# Shaping a nanobody around a tryptophan on an ACT domain

A tryptophan, with its broad aromatic ring, sits on a strand of this ACT domain-containing protein from Rhodospirillaceae, in a site that also takes in helices and loops.

Target sequence: MVLLEASTRRGFHEAVHDIAEAINAAGGWVVTHQFFSNRLASIAFELPARELAAFAAALGDLGVTLHQPVPDRGTEATEIAVQLSITFVQDGPDIRRDVPAFG

Starting nanobody: EVQLVESGGGTVQPGGSLRLSCEVSGTGFTILRMGWDRQAPGKQRELVATIYKNGRIDYADSVKGRFAISRDKDKNTVYLEMNNLKPEDTAVYYCDVRVKYPGALEGERSWGQGTQVTVSS

Modelled complex:
């Protein structure tokens, strides 16, 4: 199992959705997920090992910064399990823009 | 609901051939990948061949050049043509399909009961 940590300044739901789509585009699939708060999520997924480096680059293009290098798996087609922990960094609360007002 | 119908297993002599098929039925999902895994007694399940939504194909090194995976897009059916079979190919072969429903974050795995392939002299 590969353990990855990342952060992003993007909004929680938008970024999670885009990460899941990037996983699918890399030939992977999300196994399970957990939302600990609106600032911390974990996504468990599988993908072909050789796609890990390209997936990491795709995260960068999405504004998601990995905190560690990813292993080079060469041409290895074996599916690997990955646990990705994502911290959602916000510049401060701007709840009027991002959250609907409720009484 | 995803349903899988597997066929084509059996017993053959070394050097023989078999063709496995798996028909995937149901509606309301996107197929992320279709493929075949195998498991010999006492061993871990291993990837044999996979065809992805975008048409990319992966093979285990041990079967490259001998096995061919293909898909009939009109029927959502995946085939595994197995040629020049060897005793080490003996295993239960599982159709393994990953799908995603609209709006879901998680994918779902669906797999068959498996079909026995036995290569014996």
């Amino acid at each position: 199992m590969v353990l990855l940590e990342a952060s992003t300044r993007r909004g929680f739901h938008e970024a999670v959705h885009d990460i899941a789509e990037a996983i699918n585009a890399a030939g992977g699939w999300v196994v399970t997920h957990q939302f600990f708060s609106n600032r911390l999520a974990s996504i468990a997924f599988e993908l072909p090992a050789r796609e890990l480096a390209a997936f990491a680059a795709a995260l960068g293009d999405l504004g998601v910064t990995l905190h560690q290098p990813v292993p080079d798996r060469g041409t290895e087609a074996t599916e690997i399990a990955v646990q990705l922990s994502i911290t959602f960094v916000q510049d401060g609360p701007d709840i009027r823009r991002d959250v609907p007002a409720f009484g | 609901e995803v349903q899988l119908v597997e066929s084509g297993g059996g017993t053959v002599q070394p050097g023989g051939s078999l063709r496995l098929s798996c028909e995937v039925s149901g509606t309301g999902f996107t197929i992320l990948r279709m493929g075949w895994d195998r498991q010999a007694p006492g061993k871990q399940r291993e990837l044999v061949a996979t065809i992805y939504k975008n048409g990319r194909i992966d093979y285990a090194d041990s079967v490259k050049g001998r096995f061919a995976i293909s898909r009939d897009k009109d029927k959502n059916t995946v085939y595994l043509e197995m040629n020049n079979l060897k005793p080490e190919d003996t295993a239960v072969y599982y159709c393994d399909v990953r799908v995603k429903y609209p709006g879901a974050l998680e994918g779902e795995r669906s797999w068959g009961q498996g079909t026995q392939v036995t290569v014996s002299s």

All structures and binding changes here were computed, and none was measured at the bench. Numbering runs sequentially along each chain, without an antibody scheme.

In the starting model, the nanobody's CDR3 lay along target Trp29 to His33, CDR2 faced target Gly27, Arg50 and Glu51, and CDR1 reached target Asn24 and Glu79. Each variant was made from the incumbent, the best design so far, and its mutations were kept only if it outranked that design.

## Y52L, R56K, R98Y and L105Y

These mutations, placed in the starting design, shifted predicted binding unfavorably. In CDR2, Leu52 lost the tyrosine's packing on target Pro48, while Lys56 preserved the salt bridge to target Glu51. In CDR3, Tyr98 gave up a salt bridge to target Glu79, and Tyr105 reached target His17 and Phe35 but left Ala20. No single change could be blamed.

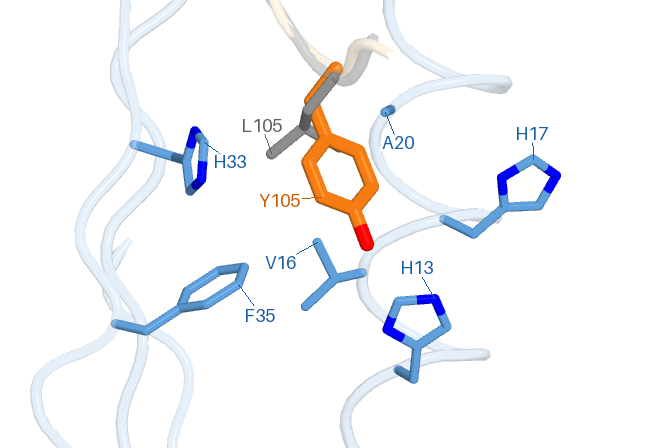
L105Y near target Val16, His17, His33 and Phe35, with the old side chain gray, the new one orange and target residues blue. In every panel, a dashed line is a polar contact in that particular model; only those that persist from model to model count as bonds in the text.

## L32F, R56S, K100P and L105N

This variant was predicted to perform far worse than the incumbent, and could not be placed reliably on the target. Proline cannot reproduce binder Lys100's salt bridge to target Glu21 or its hydrogen bond to Asn24. Polar Asn105 probably also suited the largely nonpolar patch at target Val16 and Ala20 poorly.

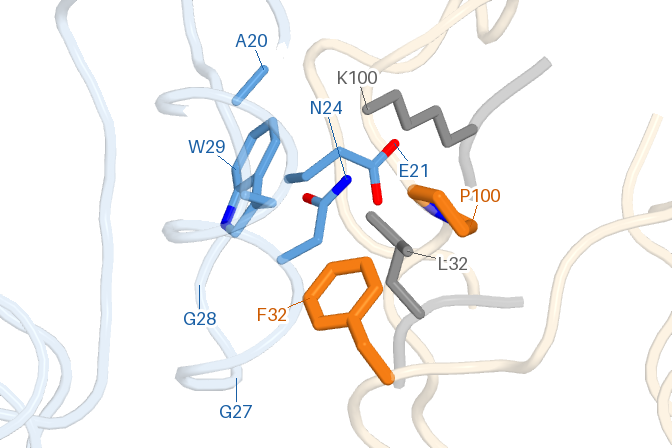
L32F and K100P beside target Glu21, Asn24 and Trp29.

## E106D and G107A

The computed effect of this CDR3 pair was positive, and it became the incumbent. The shorter Asp106 touched less of the strand but still hydrogen-bonded to target His33. Ala107 retained the backbone hydrogen bond to target Val30 and added packing on Trp29. Binder Tyr52 gained a hydrogen bond to target Glu79 as binder Arg98 lost its salt bridge there, so the benefit may have involved wider resettling.

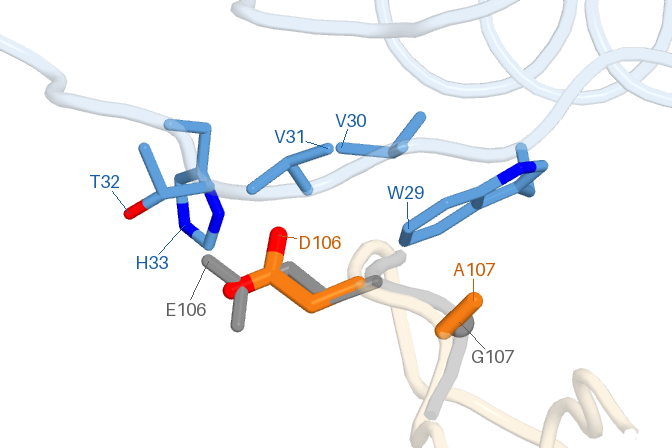
E106D and G107A along target Trp29 to His33.

## N54T, R98K, K100E and D106W

With these mutations, expected affinity fell steeply, and no dependable complex emerged. Glu100 put a negative charge where lysine had paired with target Glu21, inviting repulsion. Trp106 replaced the small acid bonded to target His33 with a bulky ring. Either could have disrupted binding.

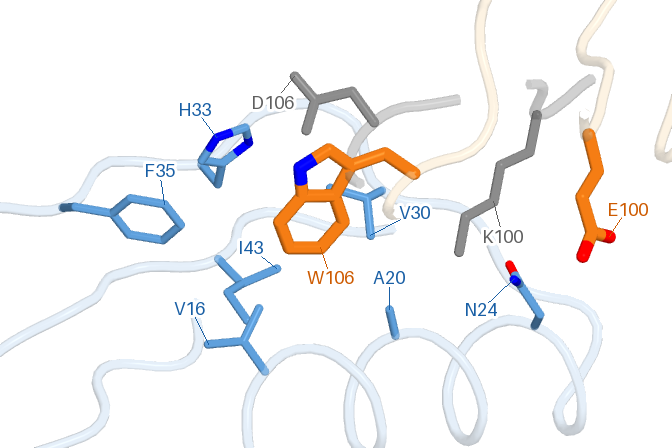
D106W and K100E with target Ala20, Asn24, Val30 and His33.

## L32I and D106S

This pair shifted predicted binding very unfavorably, leaving the pose uncertain. Binder Leu32 had packed on target Asn24 and Trp29, where isoleucine's earlier branching might fit differently. Ser106 could still form hydrogen bonds, but lacked aspartate's charge and reach toward target His33.

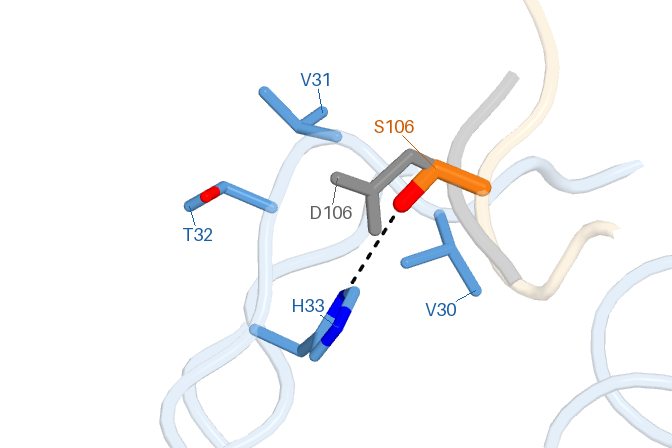
D106S beside target Val31, Thr32 and His33.

## Y52E, K53Q, D58E and R98G

In the model, this variant performed far worse than the incumbent. Binder Tyr52 had packed on target Gly27, Pro48 and Glu79, whereas Glu52 merely brought like charge near Glu79. Gly98 nearly lost touch with target Trp29. Glu58 kept the salt bridge to target Arg50, so repulsion and lost packing seemed likelier causes.

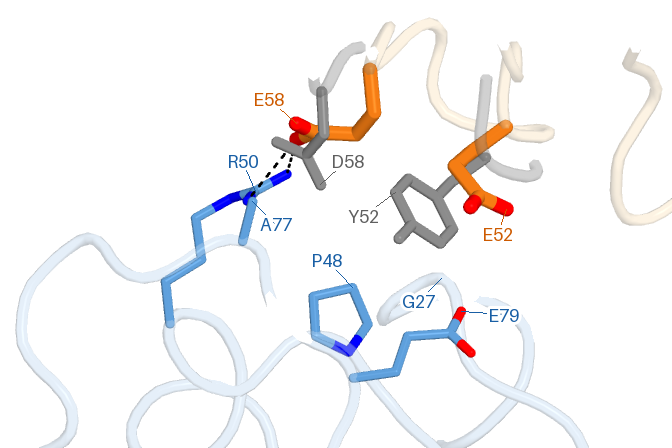
Y52E and D58E near target Pro48, Arg50 and Glu79.

## R56G

The predicted effect of R56G was positive, and it was carried forward. Binder Arg56 had formed a salt bridge with target Glu51, but also sat near the positive Arg50. Glycine removed both interactions, and binder Asn54 gained packing on target Gly27 and a hydrogen bond to Ala26's backbone. Relieved repulsion or a freer loop may have outweighed the lost bridge.

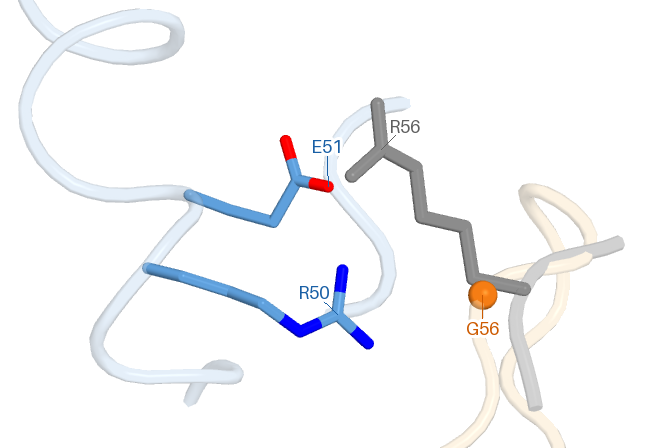
R56G opposite target Arg50 and Glu51.

## D106P and A107G

Carrying this pair, the binder dropped sharply in expected affinity and had no trustworthy pose. Proline could not supply Asp106's hydrogen bond to target His33, and its ring may have distorted the backbone beside the strand. Gly107 also lacked the methyl group that had met target Trp29.

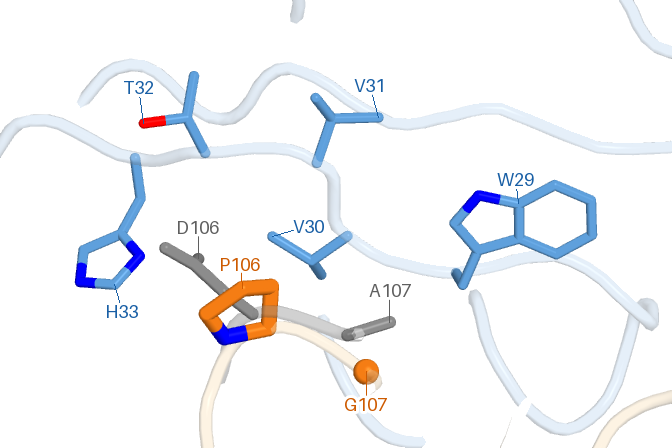
D106P and A107G along target Trp29 to His33.

## K53H, N54G, R98K and D106P

These mutations moved computed binding far in the unfavorable direction, with no credible placement on the target. Gly54 had no side chain to replace asparagine's hydrogen bonding around target Ala26 and Glu51. Pro106 again removed the acid facing target His33, though the other changes obscured its share.

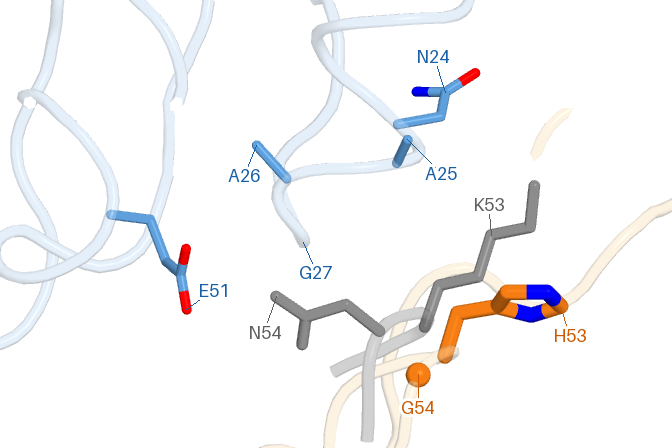
N54G and K53H, laid onto the incumbent's pose, near target Asn24, Ala26, Gly27 and Glu51.

## Y52H, D58Y, R98V and K100R

This variant was predicted to outperform the incumbent, and replaced it. His52 hydrogen-bonded to target Glu79 and additionally to Gly27's backbone. Tyr58 traded a salt bridge with target Arg50 for packing on Ala77 and Thr78. Val98 still packed on target Trp29, and Arg100 kept lysine's links to target Glu21 and Asn24. The gain belonged to the set as a whole.

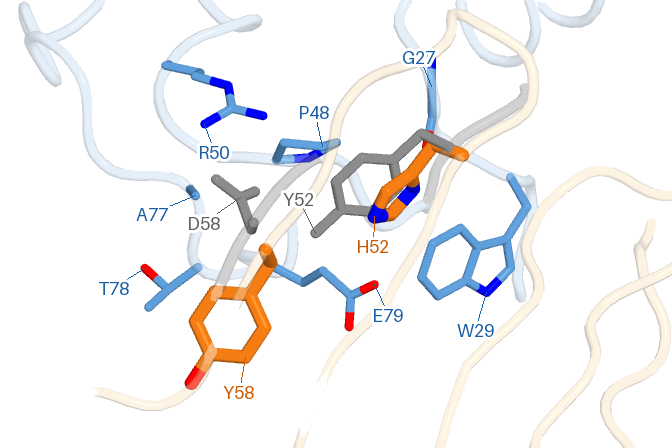
Y52H and D58Y among target Gly27, Pro48, Ala77, Thr78 and Glu79.

## L32T

The modelled effect of L32T was negative. Leucine had packed against target Asn24 and Trp29, but the shorter, more polar threonine only grazed Gly28 and Trp29. Binder Asn54 also lost its hydrogen bond to target Ala26, suggesting that this CDR1 leucine helped seat the neighboring loop.

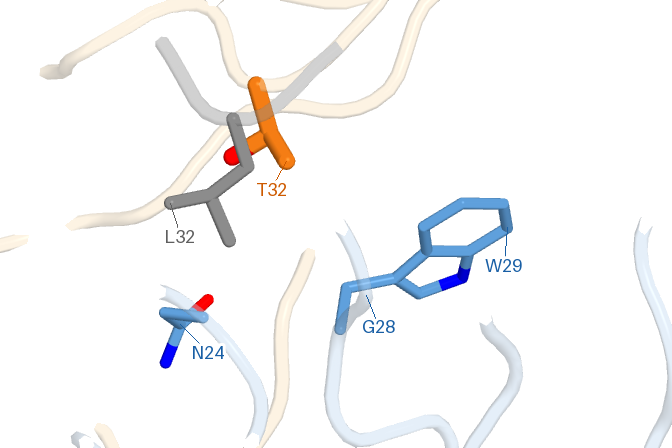
L32T beside target Asn24, Gly28 and Trp29.

## R33Y and H52V

With this pair, predicted affinity fell markedly. Tyr33 still packed on target Trp29 and Glu79 but could not form arginine's salt bridge. Val52 touched only target Gly27, losing histidine's hydrogen bonds. Target Glu79 thus lost its polar partners, a plausible cost for an acid at an interface.

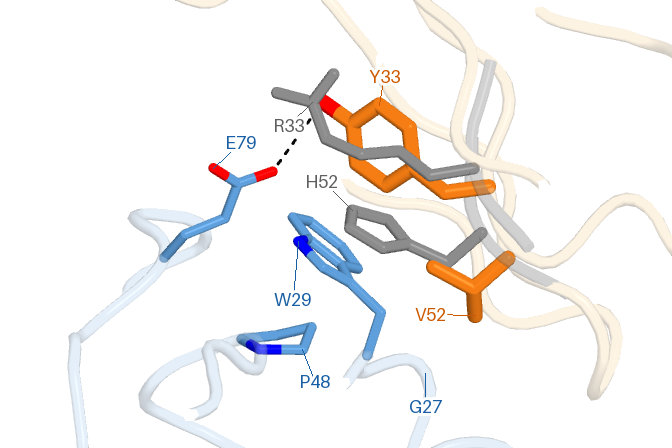
H52V and R33Y around target Gly27, Trp29, Pro48 and Glu79.

## L32F, I57Q, V98L and D106L

This combination shifted predicted binding strongly for the worse, and its pose was unresolved. Leu106 resembled aspartate in shape but could not hydrogen-bond through its side chain to target His33. The larger Phe32 and Leu98 may also have crowded target Trp29.

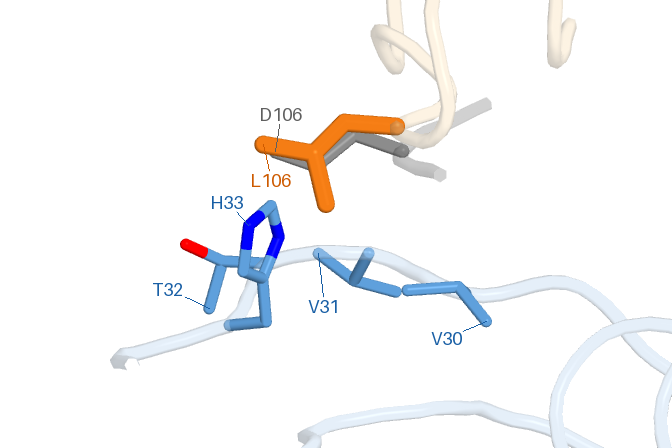
D106L facing target Val31, Thr32 and His33.

## L32E and G56S

This variant's computed performance was far below the incumbent's. Glu32 left target Trp29 and scarcely reached Asn24, consistent with a charge being ill suited to a packing role. Ser56 made no lasting target contact, and may have restricted a loop that benefited from glycine.

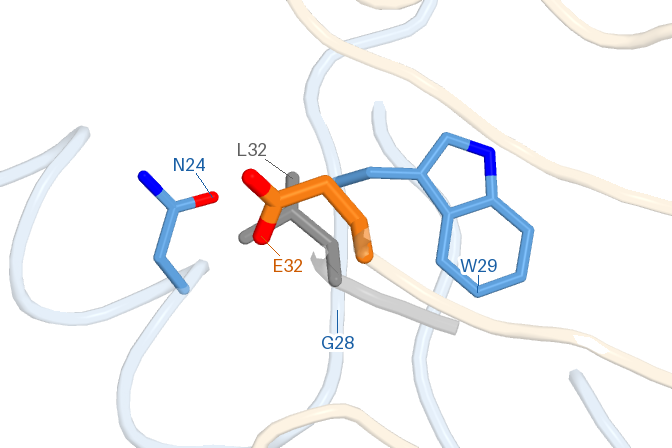
L32E near target Asn24, Gly28 and Trp29.

## Y58K and R100Q

The predicted effect of these mutations was strongly negative. Lys58 only brushed target Ala77 and Thr78, where the tyrosine had packed. Neutral Gln100 kept the hydrogen bond to target Asn24 but lost the salt bridge to Glu21, so hydrogen bonding alone may have been insufficient there.

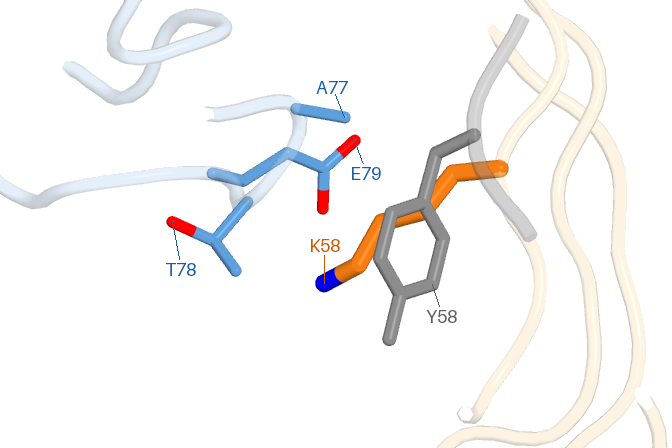
Y58K beside target Ala77, Thr78 and Glu79.

## L32W, K53H, I57Y and Y58D

Expected affinity declined with this set. Trp32 retained packing on target Asn24 and Trp29 and added a hydrogen bond to Gly28's backbone. However, Tyr57 lost isoleucine's backbone hydrogen bond to target Arg50, and Asp58 exchanged tyrosine's packing for a salt bridge to that arginine. Binder His52 and Asn54 also lost hydrogen bonds, suggesting that CDR2 had loosened.

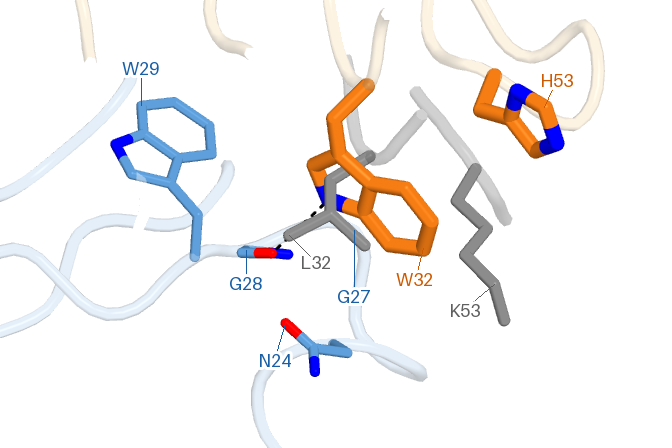
L32W and K53H near target Asn24, Gly27, Gly28 and Trp29.

## N54K and D106Y

This pair shifted modelled binding very unfavorably, and no convincing pose was found. Long, charged Lys54 replaced a compact amide fitted against target Ala26 and Gly27. Tyr106 put a large ring where aspartate had met target His33. Either might have been too bulky.

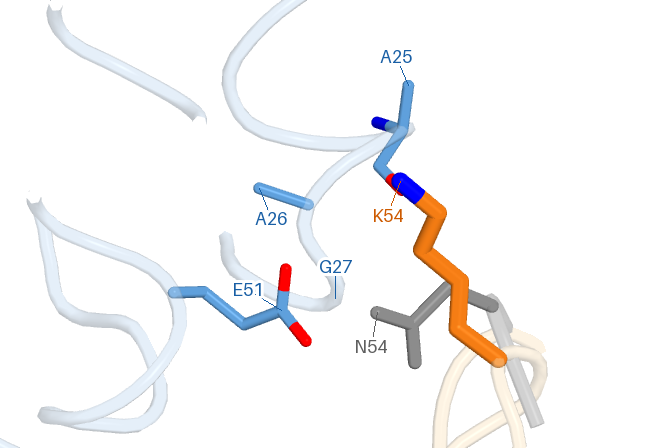
N54K near target Ala26, Gly27 and Glu51.

## L105I and A107G

This variant was predicted to perform on par with the incumbent, which was retained. Ile105 stayed on target Val16, Ala20 and His33, exchanging Phe35 for His17 and Val30. Gly107 lost its packing on target Trp29 but kept the backbone bond to Val30. Binder Arg109 picked up contact with Trp29, perhaps compensating.

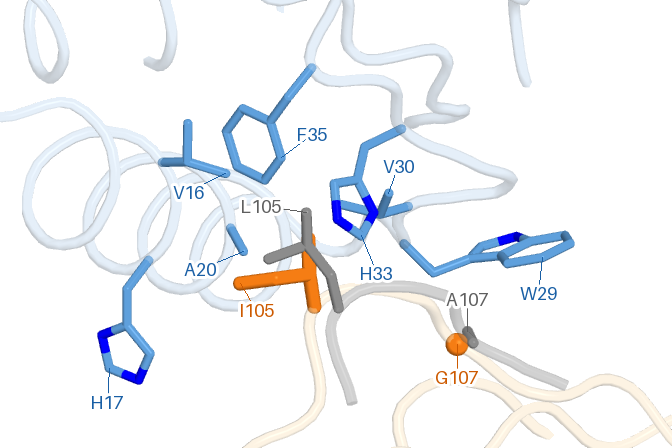
L105I and A107G with target Val16, Ala20, Trp29, Val30 and His33.

## What the target wants from a binder

The best design carried Y52H, R56G, D58Y, R98V, K100R, E106D and G107A. Its predicted binding was far better than the starting design's, with a confidently modelled interface.

Final nanobody: EVQLVESGGGTVQPGGSLRLSCEVSGTGFTILRMGWDRQAPGKQRELVATIHKNGGIYYADSVKGRFAISRDKDKNTVYLEMNNLKPEDTAVYYCDVVVRYPGALDAERSWGQGTQVTVSS

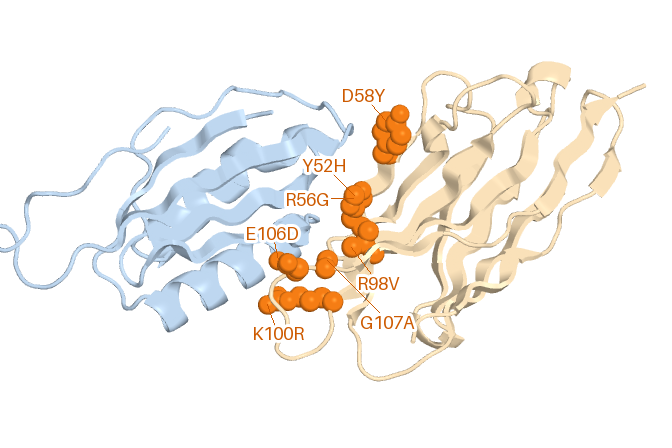
The final complex, with the target pale blue, the binder pale orange and side chains changed from the start as orange spheres.

The predictions favored surrounding target Trp29 with binder Leu32, Arg33, Val98 and Ala107. They also favored answering the target's acids, with Arg33 and His52 at target Glu79 and a positive residue at binder position 100 for target Glu21. In CDR2, they preferred compact Asn54, tiny Gly56 and a packing Tyr58 over retaining every salt bridge.

Along the strand, the models favored leucine or isoleucine at binder position 105, aspartate at 106 facing target His33, and a small residue at 107 backbone-bonded to target Val30. Every variant lacking an acid at 106 lost its reliable pose, although each carried other mutations. The predictions therefore argued against removing that acid, putting small polar or charged residues at binder position 32, or placing negative charge opposite the target's Glu21 and Glu79.